Interviewer: The target is formate dehydrogenase from Sphingomonadaceae, with this sequence: MSDHAMMSTDERLAYMAEHILRNFATRGEDEAIEATAEHIGLYWDPSMKARATAMADEPGVPLSEAARAVFRRLGEEQPLT

The starting antibody Fv, with heavy (HC) and light (LC) chains each numbered sequentially, is: VH: QVQLQESGPGLVKPSETLSLTCTVSGFSVSRYNLHWVRQAPGKGLEWLGVINYKGNTKYNTPFTSRLTISVDTSKNQFSLKLSSVTAADTAVYYCARNYNQAFDHWGQGTLVTVSS VL: EIVLTQSPDFQSVTPKEKVTITCRASQSVDLILHWYQQKPDQSPKLLIKHASILQSGIPSRFSGSGSGTDFTLTINSLEAEDAATYYCQQAHSKPITFGQGTKLEIK

Computed backbone of the complex, before any changes:
């Protein structure tokens, strides 16, 4: 069973954020969060960013603390590309 | 408590520079995308521009040659300068904070009249 | 530039009735469409973000729907304090643009 094929949109966004966070893991948590939010702001489609930022503020959405912090940071400020 | 407040001269002469400051409290100007929006008397809302966390700006097309938005983090303020004004620039000017791509908090607005 | 066209421009309505305001975008804005309320001599207030998400503190009689190019703001049981001008706004693409506004008055 492929995890990618069975995921909802919310689950895909959370999974992608965790993957990006892991790529920055050696930088320390705060820097990894900032770098991940910057990456998402630059490269994700507008609808993905809109849903991700909404997820951060919704109770009951299953997000790790780090992924929620990424999406909250994304909602505060984004690159102007 | 999040607050934004516009300040500056209410009367500006044609061809001069309109200069406004937005003073904020309850959040840091370096943490949010911050916008200027205006509304001519009896008219709709017009977006002017934005400044982001790196100090980069983006301006609405008609204003690219006349508008400067800047930030002063030590005073927790951001500002607008609009050069070469005409009567068409008479409006209420609002500063606004962006969260989740929407303007979740607005200043009270300040009327600027361009008149000789 | 994405043009937002609201309908109607003006509506006089009876309290307790349902009010529907539409916003049509000249090209897709996905879900990045927001609604604001502006009362006379006040700044705009965010009602609905991302087409359908009610902003904290806004009464549940307000709702929004739509995606792409066609969006609707609904007030399910109009109250007297809802007399205001309503604006849609897209933030999908810069420049950020607003609809021309819909003024609601109470009969």

Designer: All structures and changes in binding here are computed predictions, not measurements.

Interviewer: Take HC Asn33Lys + HC Asn100Gly. HC Asn33 hydrogen-bonds to the target backbone at Glu76 and Gln78, and HC Asn100 to target Thr53, Asp57 and Gly75. Is this design predicted to strengthen or weaken binding?

Designer: To weaken it, and no reliable binding pose emerges. Glycine cannot make side-chain hydrogen bonds, and lysine may be too long to sit against the target backbone, so either swap could be responsible.

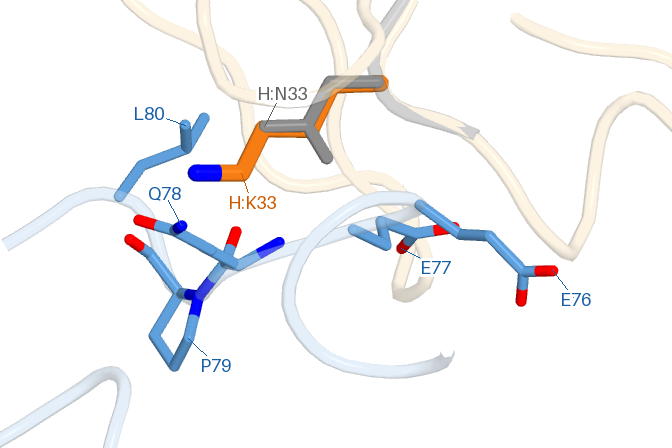
HC Asn33Lys near target residues Glu76 to Leu80, with the old side chain gray, the new one orange and the target blue. The close-ups each come from a single predicted structure, whose polar contacts are dashed; the text counts only contacts that most of the models share.

Interviewer: HC Asn52 rests against target Leu80, while LC Ala91 has no steady partner. Does HC Asn52Ser + LC Ala91Leu leave binding unchanged?

Designer: No, predicted binding falls sharply, and the antibody's placement becomes uncertain. Serine may cover target Leu80 less well, or the larger leucine may crowd the antibody's own loops.

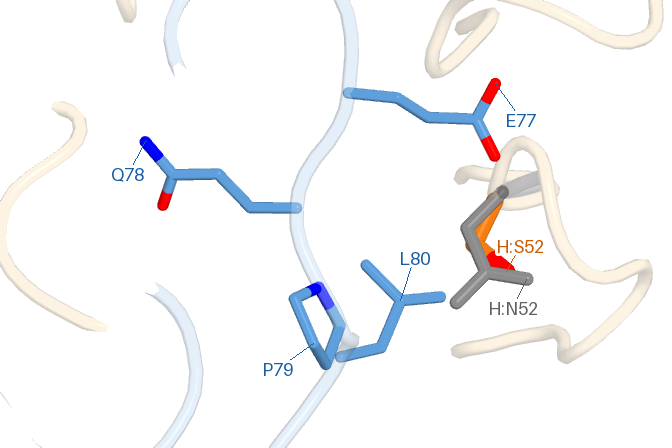
HC Asn52Ser beside target Glu77, Gln78, Pro79 and Leu80.

Interviewer: HC Arg31 contacts target Arg73 and forms a salt bridge with Glu76; HC Tyr32 touches target Glu76 and Glu77. How does HC Arg31Asp + HC Tyr32Arg affect affinity?

Designer: Predicted affinity decreases greatly, with no dependable structure to inspect. Aspartate would put a negative charge beside target Glu76, and an arginine one position along may not replace the aromatic packing.

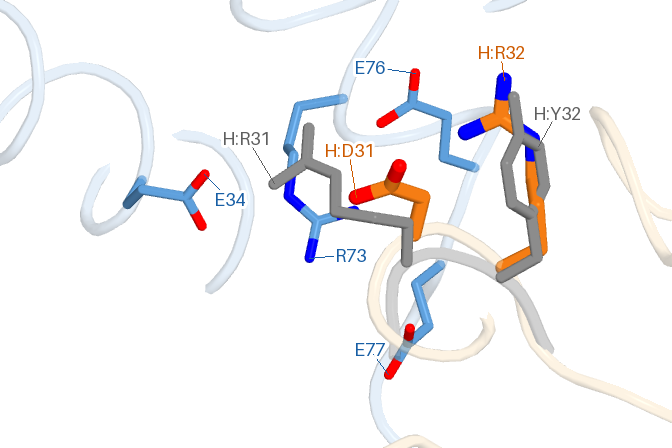
HC Arg31Asp + HC Tyr32Arg with target Glu34, Arg73, Glu76 and Glu77.

Interviewer: HC Asn52Thr + HC Tyr53Arg changes residues lying against target Leu80 and Glu77, respectively. Is binding expected to be stronger or weaker?

Designer: Weaker, so the starting antibody remains the working design. The predicted complex is too uncertain to show why, though branched threonine could fit poorly, or the tyrosine ring could be missed.

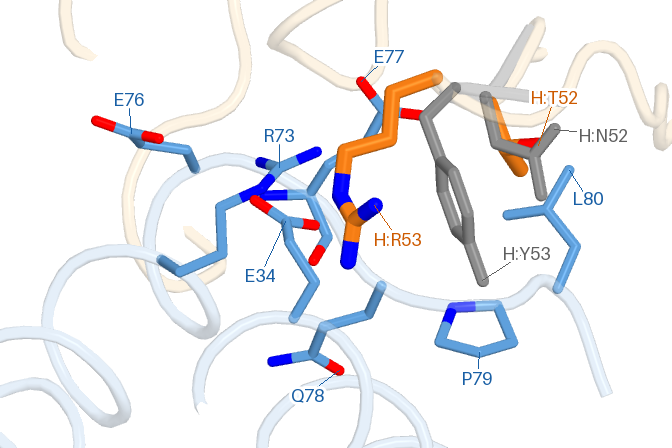
HC Asn52Thr + HC Tyr53Arg near target Glu34, Arg73, Glu77 and Leu80.

Interviewer: HC Asn33 holds the target backbone, and HC Tyr99 hydrogen-bonds to target Asp57 while touching Gly75 and Glu76. Does HC Asn33Ser + HC Tyr99Asn leave binding unchanged?

Designer: Yes, predicted binding is about the same, and neither swap is kept. The pose shifts: HC Ser33 has a backbone hydrogen bond to target Glu76, while HC Asn99 only grazes the target. HC Arg31 loses its salt bridge, but HC Tyr53 gains a hydrogen bond to target Glu34, so gains may offset losses.

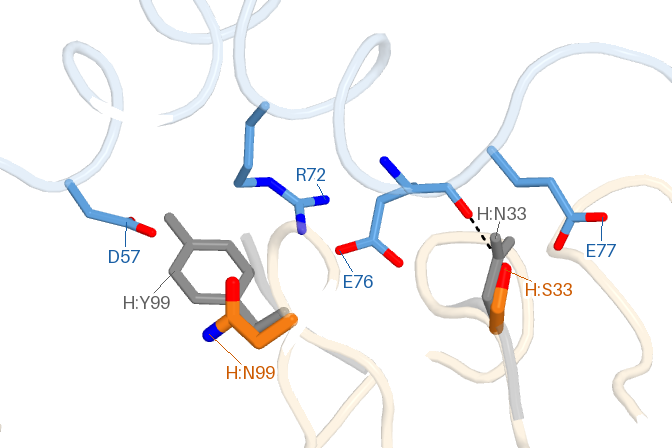
HC Asn33Ser + HC Tyr99Asn with target Asp57, Arg72, Glu76 and Glu77.

Interviewer: HC Val50 touches target Leu80, and LC Asp30 touches target Ser47. Evaluate the effect of HC Val50Leu + LC Asp30Asn on affinity.

Designer: Computed affinity drops steeply, and no clear binding mode remains. Both swaps look conservative, but leucine's extra bulk or the lost charge may matter.

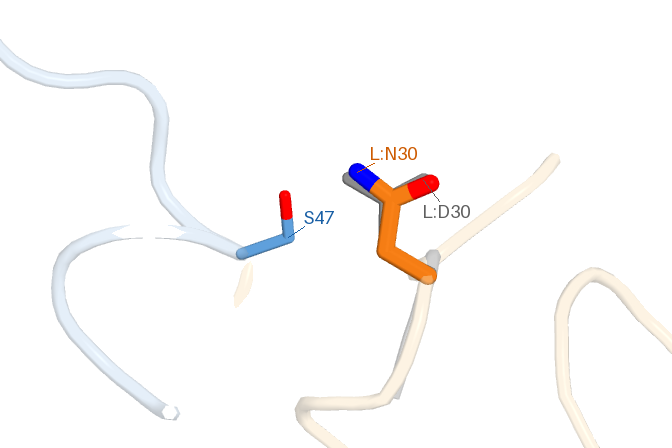
LC Asp30Asn beside target Ser47.

Interviewer: LC Asp30Tyr + LC Ile96Trp changes that same neighbor of target Ser47, plus a residue with no steady target contact. Is it predicted to strengthen or weaken binding?

Designer: To strengthen it, and this becomes the working design. LC Tyr30 lies against target Pro46 and Ser47, plausibly because aromatic rings pack well on proline. LC Trp96 has no steady contact either, but could act indirectly. As the pose shifts, HC Tyr99 gains a hydrogen bond to target Arg72, HC Asn100 and HC Gln101 gain bonds to target Thr53, and HC Arg31 leaves target Arg73.

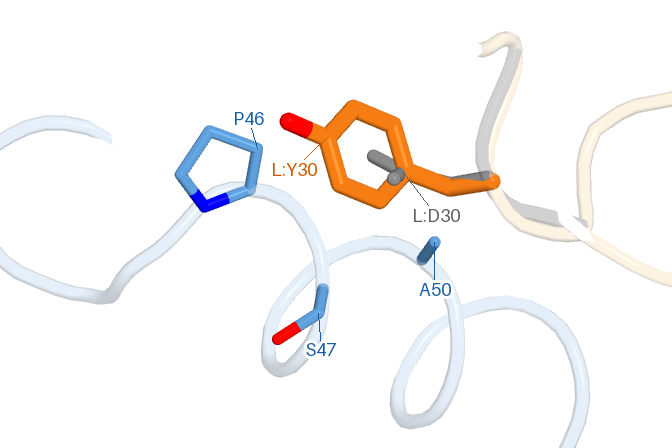
LC Asp30Tyr with target Pro46, Ser47 and Ala50.

Interviewer: HC Asn98 has no lasting target contact, while HC Gln101 bonds to target Thr53 and touches Gly75. Does HC Asn98Gln + HC Gln101Met leave binding unchanged?

Designer: No, predicted binding goes up, and both swaps are kept. HC Gln98 hydrogen-bonds to the backbone of target Gly75. HC Met101 nestles against target Thr53, Gly75 and Gln78, with a backbone bond to that glycine. Longer reach and flexible nonpolar packing may together outweigh the losses, which include the bond from HC Asn100 to target Asp57.

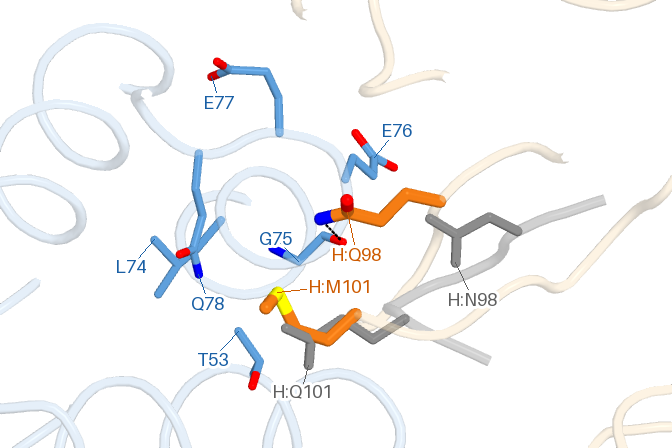
HC Asn98Gln + HC Gln101Met near target Thr53, Gly75 and Gln78.

Interviewer: HC Arg31 is now back beside target Arg73, making a backbone hydrogen bond despite their like charges. LC Tyr30 touches target Ser47. What does HC Arg31Tyr + LC Tyr30Trp do to affinity?

Designer: Predicted affinity decreases greatly, without a trustworthy pose. Any relief of charge repulsion is apparently not enough, and either bulky ring might be hard to accommodate.

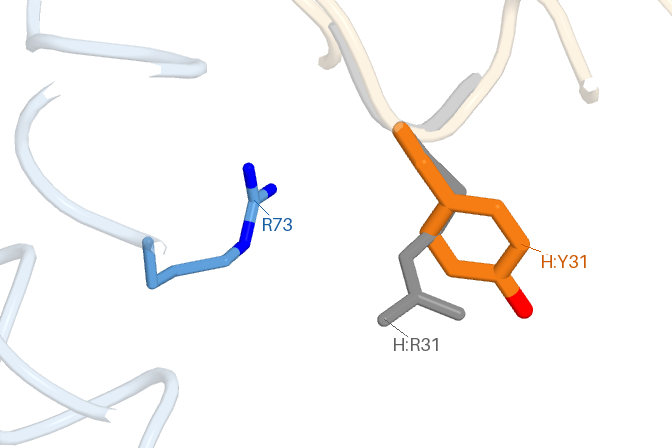
HC Arg31Tyr beside target Arg73.

Interviewer: HC Tyr99 hydrogen-bonds to target Asp57 and Arg72, and LC Tyr30 still meets target Ser47. Is HC Tyr99Lys + LC Tyr30Asp predicted to strengthen or weaken binding?

Designer: To weaken it severely, leaving the arrangement unresolved. Lysine could pair with target Asp57 but may be repelled by Arg72, and the LC swap undoes part of an earlier favorable pair.

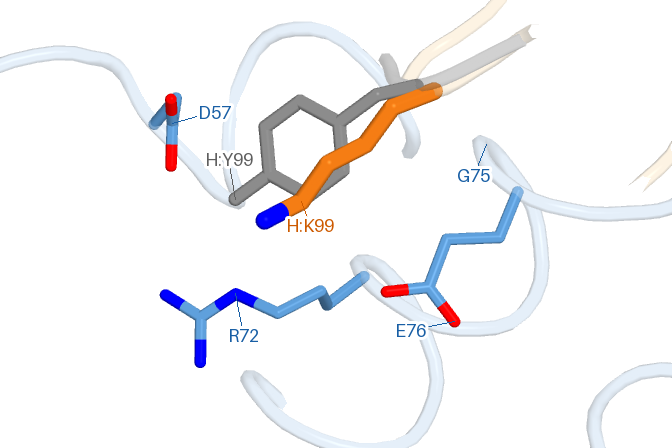
HC Tyr99Lys among target Asp57, Arg72, Gly75 and Glu76.

Interviewer: HC Arg31 sits by target Arg73, and LC His50 against target Thr53 and Ala54. Does HC Arg31Tyr + LC His50Gln leave binding unchanged?

Designer: No, modelled binding goes far down, with no convincing pose. Both designs containing HC Arg31Tyr fare badly, which casts suspicion on it, but losing the histidine ring against the target helix could also hurt.

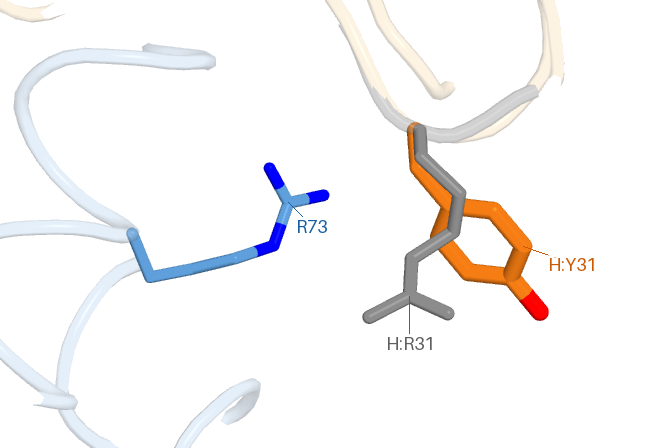
HC Arg31Tyr and the target's Arg73.

Interviewer: HC Tyr53 leans on target Glu77, and LC His92 on target Pro46. Evaluate HC Tyr53Arg + LC His92Ser.

Designer: There is no discernible effect on predicted affinity, so the working design stands. In a shifted pose, HC Arg53 forms salt bridges with target Glu76 and Glu77 but also approaches the positive Arg73. LC Ser92 only brushes target Leu80 and Thr81. Repulsion and lost packing may cancel the benefit of the salt bridges.

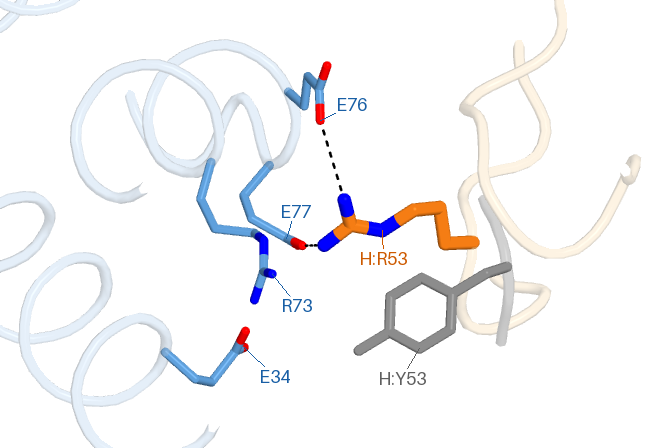
HC Tyr53Arg with target Glu34, Arg73, Glu76 and Glu77.

Interviewer: Consider HC Tyr53Arg + HC Asn100Asp. The tyrosine touches target Glu77; the asparagine bonds to the target backbone at Thr53 and Gly75 and lies against Asp57. Is binding predicted to be stronger or weaker?

Designer: Much weaker, and the predicted complex is ill defined. Placing a negative charge beside target Asp57 is the likeliest cause, since HC Tyr53Arg is tolerated in the previous pairing, though the aspartate is not tested alone.

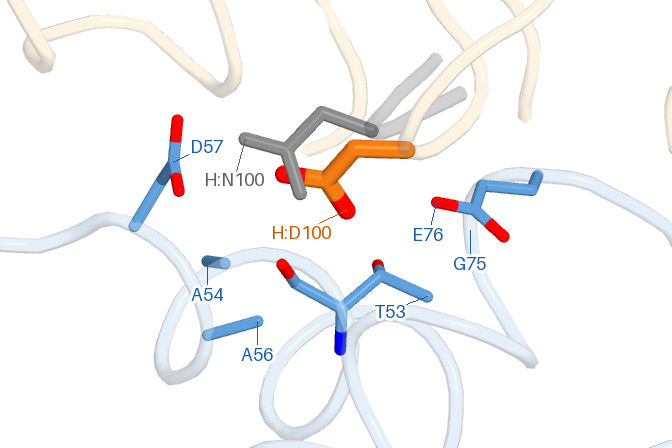
HC Asn100Asp near target Thr53, Asp57, Gly75 and Glu76.

Interviewer: HC Tyr32 rests on target Glu76, and LC Tyr30 on target Ser47. Does HC Tyr32Asn + LC Tyr30Arg leave binding unchanged?

Designer: No, predicted binding drops heavily, and the new contacts cannot be assigned. Both swaps remove aromatic surfaces, which a small amide and a flexible charged chain may replace poorly.

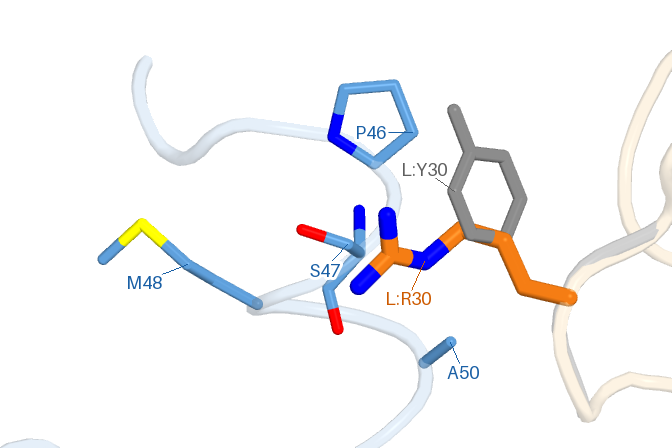
LC Tyr30Arg beside target Pro46, Ser47, Met48 and Ala50.

Interviewer: HC Arg31 has its backbone bond to target Arg73, and HC Tyr99 its bonds to target Asp57 and Arg72. How does HC Arg31Gly + HC Tyr99Phe affect affinity?

Designer: Computed affinity decreases greatly. HC Phe99 still touches target Arg72 but, lacking the hydroxyl, loses those hydrogen bonds. HC Gly31 hardly reaches target Glu76, and neighboring contacts rearrange. The missing hydroxyl, a loop loosened by glycine, or both could explain it.

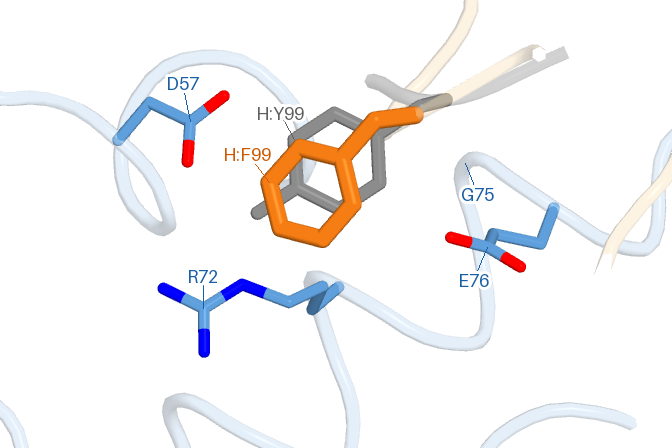
HC Tyr99Phe with target Asp57, Arg72, Gly75 and Glu76.

Interviewer: HC Tyr53 contacts target Glu77, while LC Lys94 just skims target Leu80. Is HC Tyr53Arg + LC Lys94Asn predicted to strengthen or weaken binding?

Designer: To strengthen it, and both swaps join the working design. LC Asn94 fits against target Pro79 and hydrogen-bonds to its backbone. HC Arg53 sits near the like-charged target Arg73 with no salt bridge, so its contacts do not explain the gain. HC Asn100 regains its bond to target Asp57, while HC Arg31 loses its bond to target Arg73. The short amide may suit the target loop, but the swaps' effects cannot be separated.

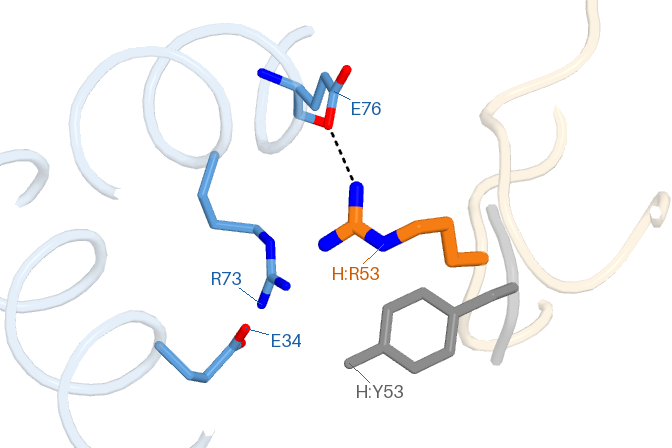
HC Tyr53Arg near target Glu34, Arg73 and Glu76.

Interviewer: HC Tyr99 now lies against target Arg72, and HC Asn100 bonds to target Thr53, Asp57 and Glu76. Does HC Tyr99Thr + HC Asn100Ala leave binding unchanged?

Designer: No, predicted binding falls sharply. Both smaller residues make only glancing contact. LC His50 also loses a hydrogen bond to target Thr53, and LC Ile53 its contact with target Asp57, suggesting that this HC loop helps seat the LC too.

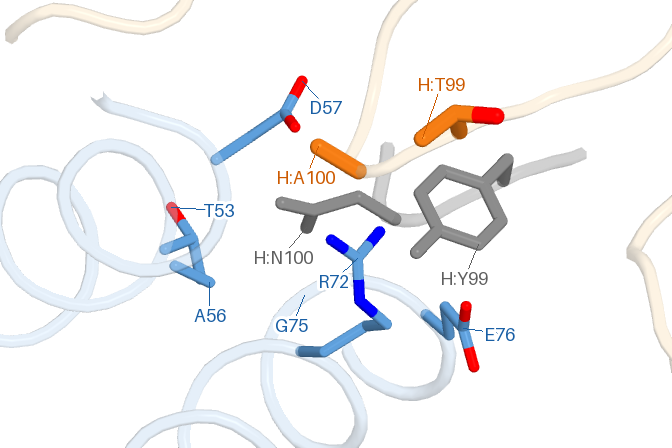
HC Tyr99Thr + HC Asn100Ala among target Thr53, Asp57, Arg72, Gly75 and Glu76.

Interviewer: Which design is best overall?

Designer: The one carrying HC Tyr53Arg + HC Asn98Gln + HC Gln101Met + LC Asp30Tyr + LC Lys94Asn + LC Ile96Trp. It is predicted to bind far better than the start, with a confidently modelled interface. Its sequence is: VH: QVQLQESGPGLVKPSETLSLTCTVSGFSVSRYNLHWVRQAPGKGLEWLGVINRKGNTKYNTPFTSRLTISVDTSKNQFSLKLSSVTAADTAVYYCARQYNMAFDHWGQGTLVTVSS VL: EIVLTQSPDFQSVTPKEKVTITCRASQSVYLILHWYQQKPDQSPKLLIKHASILQSGIPSRFSGSGSGTDFTLTINSLEAEDAATYYCQQAHSNPWTFGQGTKLEIK

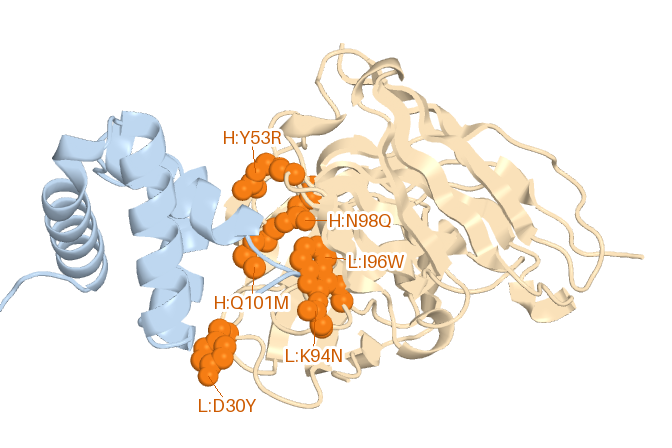
The whole final complex, with the target pale blue, the binder pale orange and side chains that differ from the start as orange spheres.

Interviewer: What does this target want from a binder?

Designer: At the center, the predictions favor HC Tyr99 against target Arg72, a neutral amide at HC position 100 bonding to target Thr53 and Asp57, and nonpolar HC Met101 against target Thr53, Gly75 and Gln78.

Along the target loop from Glu76 to Leu80, they favor amides that hydrogen-bond to backbone: HC Asn33, HC Gln98 and LC Asn94. Aromatic rings appear to suit the prolines, with LC Tyr30 on target Pro46 and, in the final complex, LC Trp96 on target Pro79. Salt bridges join HC Lys54 to target Glu34 and LC Lys49 to target Asp57.

The predictions argue against shrinking HC Asn100 or making it acidic, and against replacing LC Tyr30. Replacing HC Tyr99 is at best neutral. Every design altering HC Arg31 or HC Tyr32 fares much worse, although the final contacts do not explain why. Because all swaps come in pairs, these preferences are inferences about each position, and the firmest support is for the combinations carried forward.